# Reshaping a minibinder against an NYN domain protein

The target is an NYN domain-containing protein from Oscillatoriales cyanobacteria, possibly just one domain of it.

Target sequence: MNTHKYQSKNSQELKAIFWDYENVPQFNIASDLLKFSHQRGNVGASNAYSCNLDKKAKNHLQKQGFECIQVENPNKKNKNAVDFQIAIDCFKPIKTNSYPDEIILVTGDCYSLIVQENLKSENRKLIVFARRGSDCHSLKKEVDEFYYIDELPKLVINWGAETLPTDSYISYEEAVKCLIEAIQTASKSGKSTTIGLIAKLMCNNSKFPNYKNVSSIRKPDGSKFSKFTKFIDRVIEKGIIRKINQEIILVDEMKPN

Starting minibinder, 63 residues: MTKEEMKQEMYDIIAEAANSPNKAFQAFAKWMRGVMAELKDEDVEVNWKMAKEYFQAMKERAQ

Structure prediction before any mutation:
């Protein structure tokens, strides 16, 4: 691993991507957004918001693992509908009942400044991606991290494209061991075994130093998982864990029901 | 509720947020003034619901 840039890994960080597709209607960046986000931690939500998403874009985003959020806008001209929905969602728990430590917000609109102020008060981080030339005044100075969309390829190339991830990956089997330990740790602490907490605990386990995020996991065929929930779904499919009432539990013949 | 009552509630929210020493509330008030300046009658209800929901979330998180 080249030590020049990916040293910001706080193994505790949970990410969410909130993409204002009305502001940045470029579905072709979806893969790079996910790569960028996964190199920083576990991505617990990847949402793309639109009032009117065409079928081609929707199909592409869904294949990449994005949830496409249809925002009601009966007027078609209410330019605030997506803004409000994203702002609201930034302060709700994601479907795993966890609050992301970092939010990757894809928009150049000024409402992102309000999100920044609210996240700052909670010691949560905002990362903004904006189209060059359409970013709100002062946005670059106020948010924790700011990037232009056209910088995105360089951000992901420096992380993984030029150095094959041979010494910074974890096998699927080792990742499952890491997952089991995270579930056991949460259970022994009396905490809910939500996906978000489990993701955080997996990143914090010094026994598995090569696990940085879900993109560290290599399936037997050498491929990767696109998001943490896909990894969890695979482990559920294999019968190792199950999901009950938003909690993940180990399948254990000896546990009483 | 009438659209005028909904607008009045939105103005009341703006005033409360603007008077807060909390910078996030002040930023919200500034943003909402821009929303109100361009608000069309057919959009009043949807903006009113969303503004109320967002403001409530801010208040709960700011405790």
């Amino acid at each position: 691993m080249n030590t020049h840039k990916y040293q910001s890994k706080n193994s505790q960080e949970l990410k969410a991507i909130f993409w204002d597709y009305e502001n940045v209607p470029q579905f072709n960046i979806a893969s790079d957004l996910l790569k960028f986000s996964h190199q920083r931690g576990n991505v617990g939500a990847s949402n793309a918001y639109s009032c009117n998403l065409d079928k081609k874009a929707k199909n592409h985003l869904q294949k990449q693992g994005f949830e496409c959020i249809q925002v009601e806008n009966p007027n078609k001209k209410n330019k605030n509908a997506v803004d409000f929905q994203i702002a609201i969602d930034c302060f709700k728990p994601i479907k795993t009942n966890s609050y992301p430590d970092e939010i990757i917000l894809v928009t150049g609109d000024c409402y992102s400044l309000i999100v920044q102020e609210n996240l700052k008060s909670e010691n949560r981080k905002l990362i903004v991606f904006a189209r060059r030339g359409s970013d709100c005044h002062s946005l670059k100075k106020e948010v924790d991290e700011f990037y232009y969309i056209d910088e995105l390829p360089k951000l992901v190339i420096n992380w993984g494209a030029e150095t094959l991830p041979t010494d910074s990956y974890i096998s699927y089997e080792e990742a499952v061991k890491c997952l089991i330990e995270a579930i056991q740790t949460a259970s022994k602490s009396g905490k809910s075994t939500t996906i978000g907490l489990i993701a955080k605990l997996m990143c914090n386990n010094s026994k598995f130093p090569n696990y940085k995020n879900v993109s560290s996991i290599r399936k037997p065929d050498g491929s990767k998982f696109s998001k943490f929930t896909k990894f969890i779904d695979r482990v559920i499919e294999k019968g190792i864990i199950r999901k009950i009432n938003q909690e993940i539990i180990l399948v254990d013949e000896m546990k009483p029901n | 509720m009438t659209k005028e009552e909904m607008k009045q509630e939105m103005y009341d929210i703006i005033a409360e947020a603007a008077n807060s020493p909390n910078k996030a509330f002040q930023a919200f008030a500034k943003w909402m003034r821009g929303v109100m300046a361009e608000l069309k009658d057919e959009d009043v209800e949807v903006n009113w619901k969303m503004a109320k929901e967002y403001f409530q979330a801010m208040k709960e998180r700011a405790q």

The site spans helical target residues, including Phe84, Ile88, Phe91 and Ile114, and a polar loop from Glu72 to Lys79. The binder meets it with helices 2 and 3. All structures and binding changes here are computed predictions, with no measurement to confirm them.

Each trial alters the template, meaning the best design so far, and is compared with it.

## Lys23→Arg

Binder Lys23, on helix 2, grazes target Glu117. What does arginine do there?

Result: Predicted affinity is essentially unchanged, so the template stays. Arg23 forms a salt bridge with Glu117 but also approaches the target's positive Lys120, which may cancel the gain.

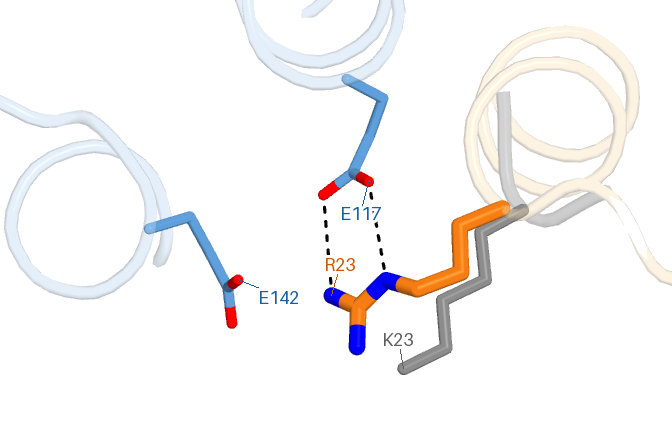
Lys23→Arg with target Glu117 and Glu142; close-ups show the old side chain in gray, the new in orange and target residues in blue. The close-ups each come from a single predicted structure, whose polar contacts are dashed; a bond that most other predictions lack is treated as absent in the text.

## Val35→Thr and Glu53→Met

Binder Val35 brushes target Asn80 and Phe84, while Glu53 lies against Ile88 and forms a salt bridge with Lys92. How do threonine and methionine compare?

Result: Predicted binding is weaker, and the pair is dropped. The variant cannot be placed reliably. Losing the charge pair or putting a hydroxyl near Phe84 could each be responsible.

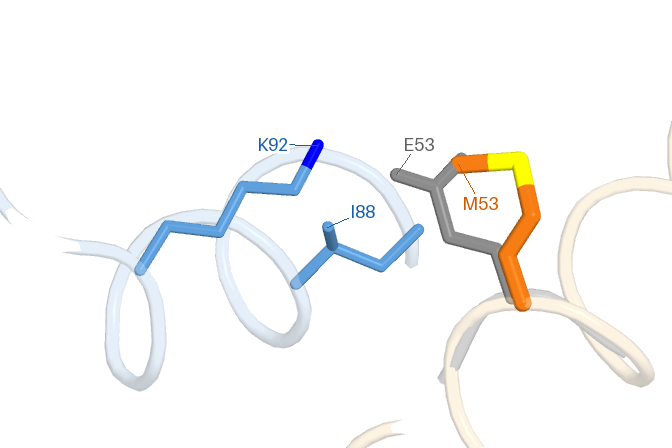
Glu53→Met, overlaid on the earlier pose, with target Ile88 and Lys92.

## Glu38→Arg

Binder Glu38 makes a salt bridge with target Lys79. What follows from reversing its charge?

Result: The design scores about the same and is not kept. Arg38 hydrogen-bonds to target Asn80, perhaps compensating for the lost bridge, although the Glu53–Lys92 bridge also disappears.

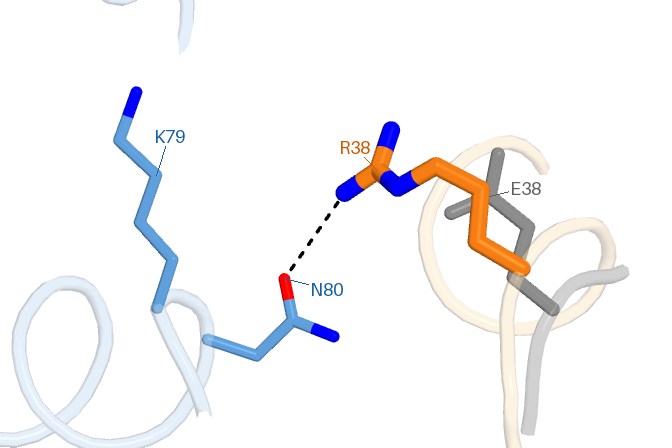
Glu38→Arg with target Lys79 and Asn80.

## Glu42→Met

Binder Glu42, on helix 3, rests against Asn75 in the target loop. What happens with uncharged methionine?

Result: Predicted binding holds level, and glutamate stays. Met42 only skims target Lys76, suggesting that neither side chain contributes much.

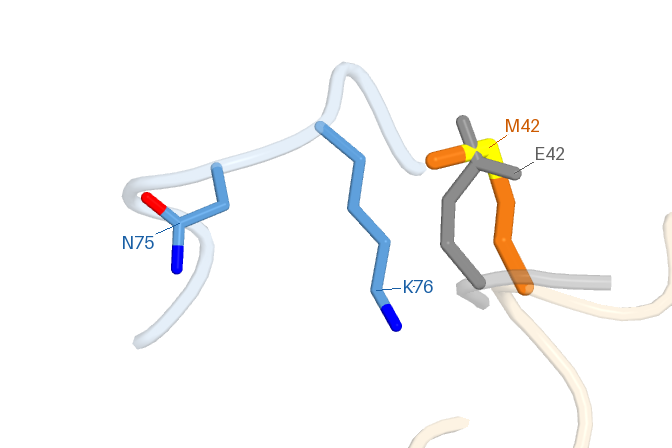
Glu42→Met with target Asn75 and Lys76.

## Val46→His and Met50→Leu

Binder Val46 lightly touches target Glu72 and Asn78, and Met50 lies against Ala81, Phe84 and Gln85. What do histidine and leucine bring?

Result: The variant is predicted to bind more tightly and becomes the template. His46 hydrogen-bonds to Asn78 and the Glu72 backbone, and packs against Asn73 and Pro74. Leu50 retains only Phe84. Binder Asn47 gains a hydrogen bond to Asn80, while Glu42 loses its packing on Asn75. Histidine's fit to the polar loop is a plausible cause, but neither replacement is tested alone.

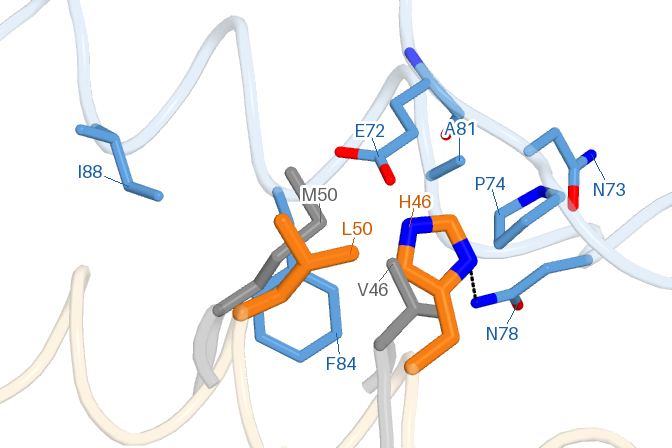
Val46→His and Met50→Leu with target Glu72, Asn73, Pro74, Asn78, Ala81, Phe84 and Ile88.

## Leu50→Met and Tyr54→Asp

Binder Leu50 touches target Phe84. Tyr54 covers Phe84, Ala87, Ile88 and Phe91 and hydrogen-bonds to Asn118. How does the design respond to methionine and aspartate?

Result: Predicted affinity is far lower, with no dependable binding pose, and the template stands. Methionine already occupied position 50 at the start, so suspicion falls on aspartate, a short, charged residue facing a hydrophobic patch.

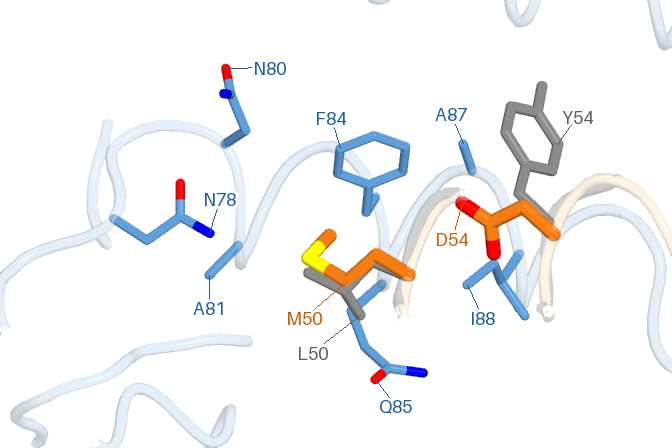
Leu50→Met and Tyr54→Asp, overlaid on the earlier pose, with target Asn78, Asn80, Ala81, Phe84, Gln85, Ala87 and Ile88.

## Trp31→Met and Leu50→Lys

Binder Trp31 spans target Asp83, Phe84, Tyr111 and Ile114, and Leu50 also meets Phe84. What comes of methionine and lysine here?

Result: The modelled interface deteriorates sharply, and both are discarded. The binder's placement becomes uncertain. Removing the broad indole ring and adding a charge beside Phe84 could both hurt, and their effects cannot be separated.

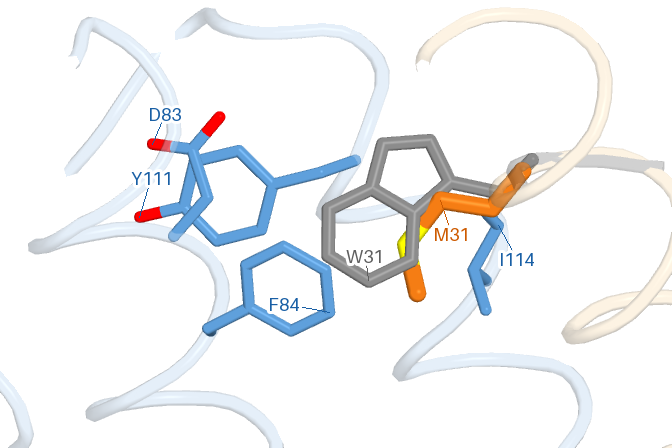
Trp31→Met, overlaid on the earlier pose, with target Asp83, Phe84, Tyr111 and Ile114.

## Asp43→Asn

Binder Asp43 sits against target Asn78. Does exchanging the acid for an amide matter?

Result: Predicted binding is stronger, and Asn43 joins the template. It keeps the Asn78 contact and adds hydrogen bonds to Asn75 and the Lys77 backbone. An amide can donate hydrogen bonds where a carboxylate only accepts them, which probably suits this loop.

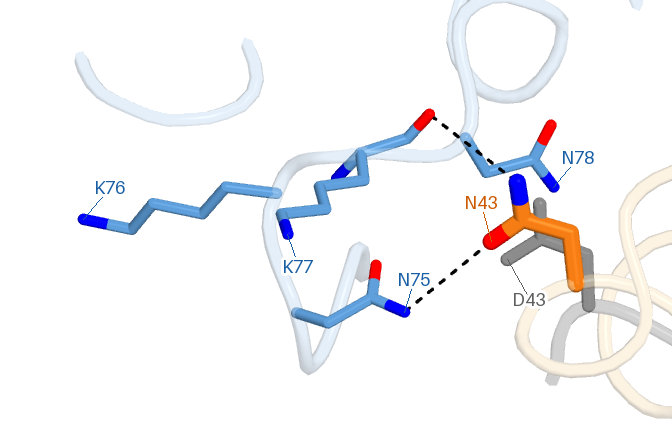
Asp43→Asn with target Asn75, Lys76, Lys77 and Asn78.

## Leu50→Glu and Arg61→Tyr

Binder Leu50 contacts target Phe84. Arg61 packs against Phe91 and Tyr99, hydrogen-bonds to Tyr99 and pairs with Glu122, close to the positive Arg124. How do glutamate and tyrosine fare?

Result: The variant is inferior by the score and is set aside. Glu50 still meets Phe84. Tyr61 touches Phe91, Ile94, Lys95 and Glu122, with a hydrogen bond to Glu122 in place of the salt bridge. That exchange, or the charge beside Phe84, may outweigh packing gained elsewhere.

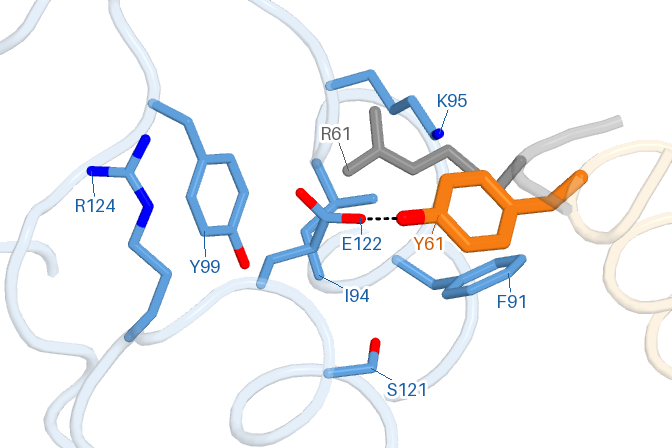
Arg61→Tyr with target Phe91, Ile94, Lys95, Tyr99, Ser121, Glu122 and Arg124.

## Met32→Arg

Binder Met32 leans on target Phe84 from helix 2. What is the effect of arginine?

Result: The design is predicted to bind much more weakly, so methionine remains. No trustworthy pose emerges. Arginine's charged tip is probably costly to bury where helices 2 and 3 close around Phe84.

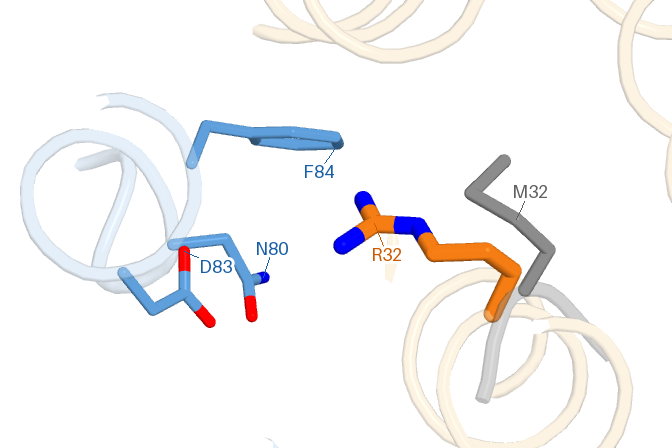
Met32→Arg, overlaid on the earlier pose, with target Asn80, Asp83 and Phe84.

## Lys49→Tyr

Binder Lys49 has no consistent contact with the target. Does an aromatic ring change things?

Result: Predicted affinity hardly moves, and the template is retained. Binder Phe28 picks up target Ile114, but Tyr49 finds no lasting partner, so this position seems to lie outside the interface.

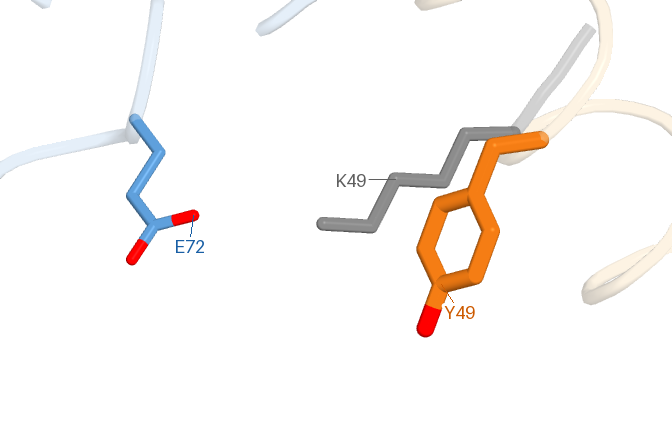
Lys49→Tyr with target Glu72.

## Ala27→Val and His46→Phe

Binder Ala27 sits against target Ile114 and Glu117. His46 touches Asn73 and hydrogen-bonds to Asn78 and the Glu72 backbone. What happens with valine and phenylalanine?

Result: Predicted binding is far weaker, and neither is kept. Val27 meets Leu113 and Ile114. Phe46 packs against Glu72, Pro74, Asn78 and Ala81 but cannot make histidine's hydrogen bonds, and the Asn47–Asn80 bond also goes. These losses, or crowding by valine, may outweigh a new salt bridge between binder Lys23 and Glu117.

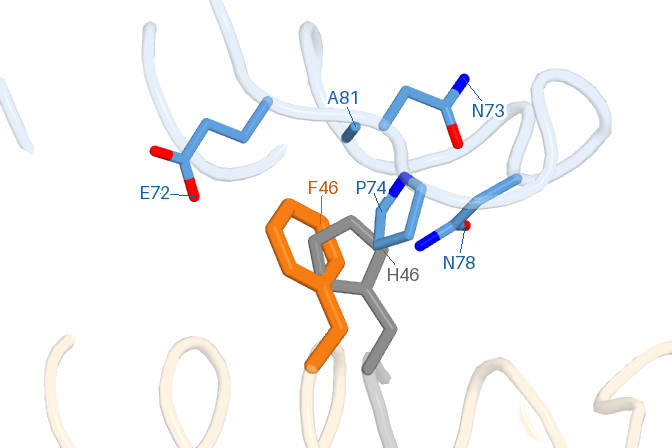
His46→Phe with target Glu72, Asn73, Pro74, Asn78 and Ala81.

## Glu42→Trp

Binder Glu42 now just grazes target Asn75 and Lys77. What does tryptophan do in its place?

Result: The variant is markedly inferior by the score and is abandoned, its pose unresolved. Since flexible methionine was tolerated here, the rigid bulk of tryptophan is a likelier problem than the loss of charge.

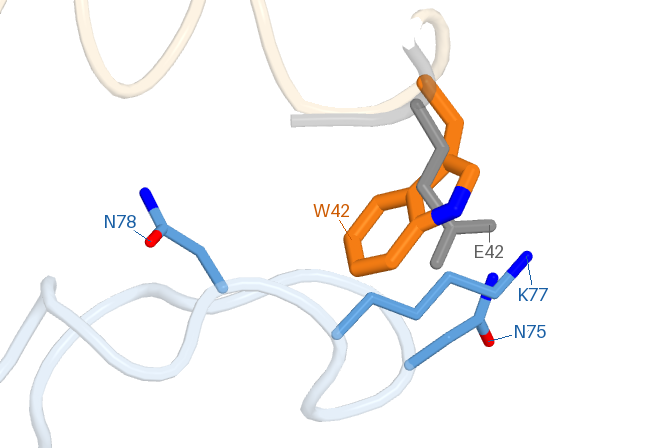
Glu42→Trp, overlaid on the earlier pose, with target Asn75, Lys77 and Asn78.

## Glu42→Arg and Leu50→Met

Binder Glu42 skims target Asn75 and Lys77, and Leu50 touches Phe84. How do arginine and methionine perform together?

Result: The modelled interface improves greatly, giving a new template. Arg42 lies along Asn75 and Lys77, with a backbone hydrogen bond to Asn75. Met50 reaches Gln85 and Ile88 as well as Phe84. Elsewhere, binder Lys23, Phe28 and His46 gain packing, while Ala24 loses Asn118 and Arg61 loses Tyr99. Both long, flexible side chains may fit the surface more closely, though their shares are unknown.

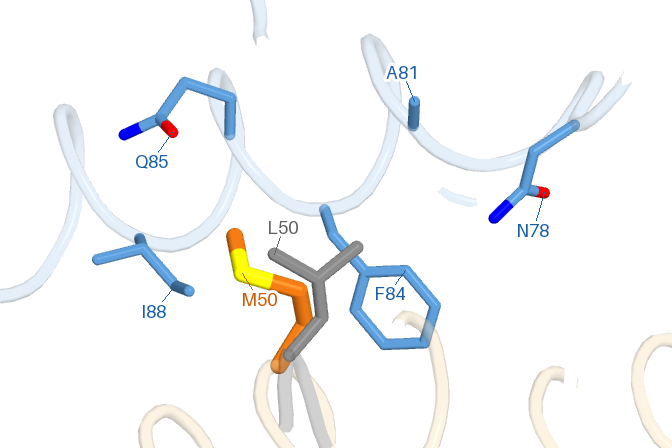
Leu50→Met with target Asn78, Ala81, Phe84, Gln85 and Ile88.

## Tyr54→Leu

Binder Tyr54 contacts target Ala87, Ile88, Phe91 and Ile114, and hydrogen-bonds to Asn118. What changes with leucine?

Result: Predicted affinity is much higher, and the replacement is kept. Leu54 gives up the hydrogen bond and nestles among Phe84, Ala87, Ile88 and Phe91. Binder Ala24, Val35 and Met50 gain packing, while Arg42, His46 and Asn47 each lose a contact near the loop. A smaller side chain that, unlike aspartate, is hydrophobic may let the helices settle closer.

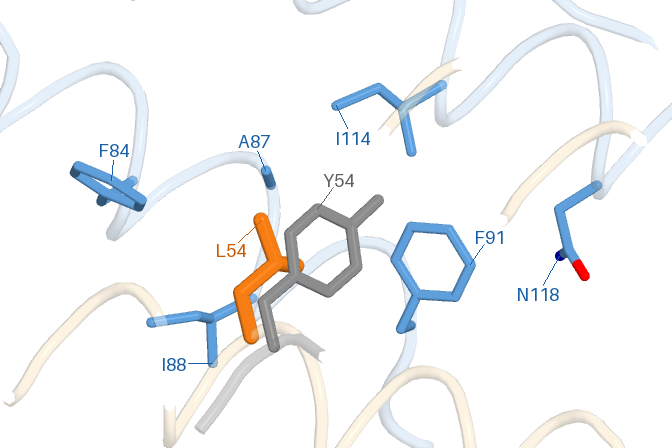
Tyr54→Leu with target Phe84, Ala87, Ile88, Phe91, Ile114 and Asn118.

## The resulting design

The best design overall carries Glu42→Arg, Asp43→Asn, Val46→His and Tyr54→Leu, with position 50 back at methionine. It has a confidently modelled interface and is predicted to bind far more tightly than the starting design.

Final sequence: MTKEEMKQEMYDIIAEAANSPNKAFQAFAKWMRGVMAELKDRNVEHNWKMAKELFQAMKERAQ

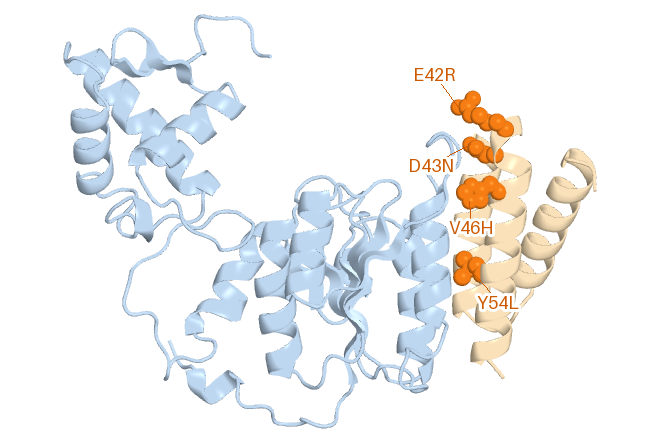
The final complex, with the target pale blue, the binder pale orange and side chains that differ from the start as orange spheres.

## What this target wants from a binder

The predictions favor hydrophobic cover for target Phe84, Ile88, Phe91 and Ile114, supplied by binder Trp31, Met32, Met50 and Leu54. At position 54, leucine is preferred to tyrosine despite the lost hydrogen bond.

At the target loop they favor polar side chains. Binder Asn43 and His46 hydrogen-bond to the exposed backbone, and His46 and Asn47 to Asn78. Flexible Arg42 fits alongside, though its benefit is seen only together with Met50.

Salt bridges line the rim, joining binder Glu38, Glu53 and Arg61 to target Lys79, Lys92 and Glu122. The Glu38 bridge appears dispensable, and the replacements tried at 23 and 49 make little predicted difference.

The predictions disfavor arginine at 32 and tryptophan at 42. On less certain evidence from paired replacements, they also argue against charges at 50 or 54, against shrinking Trp31, and against trading the hydrogen bonds of His46 for a nonpolar ring.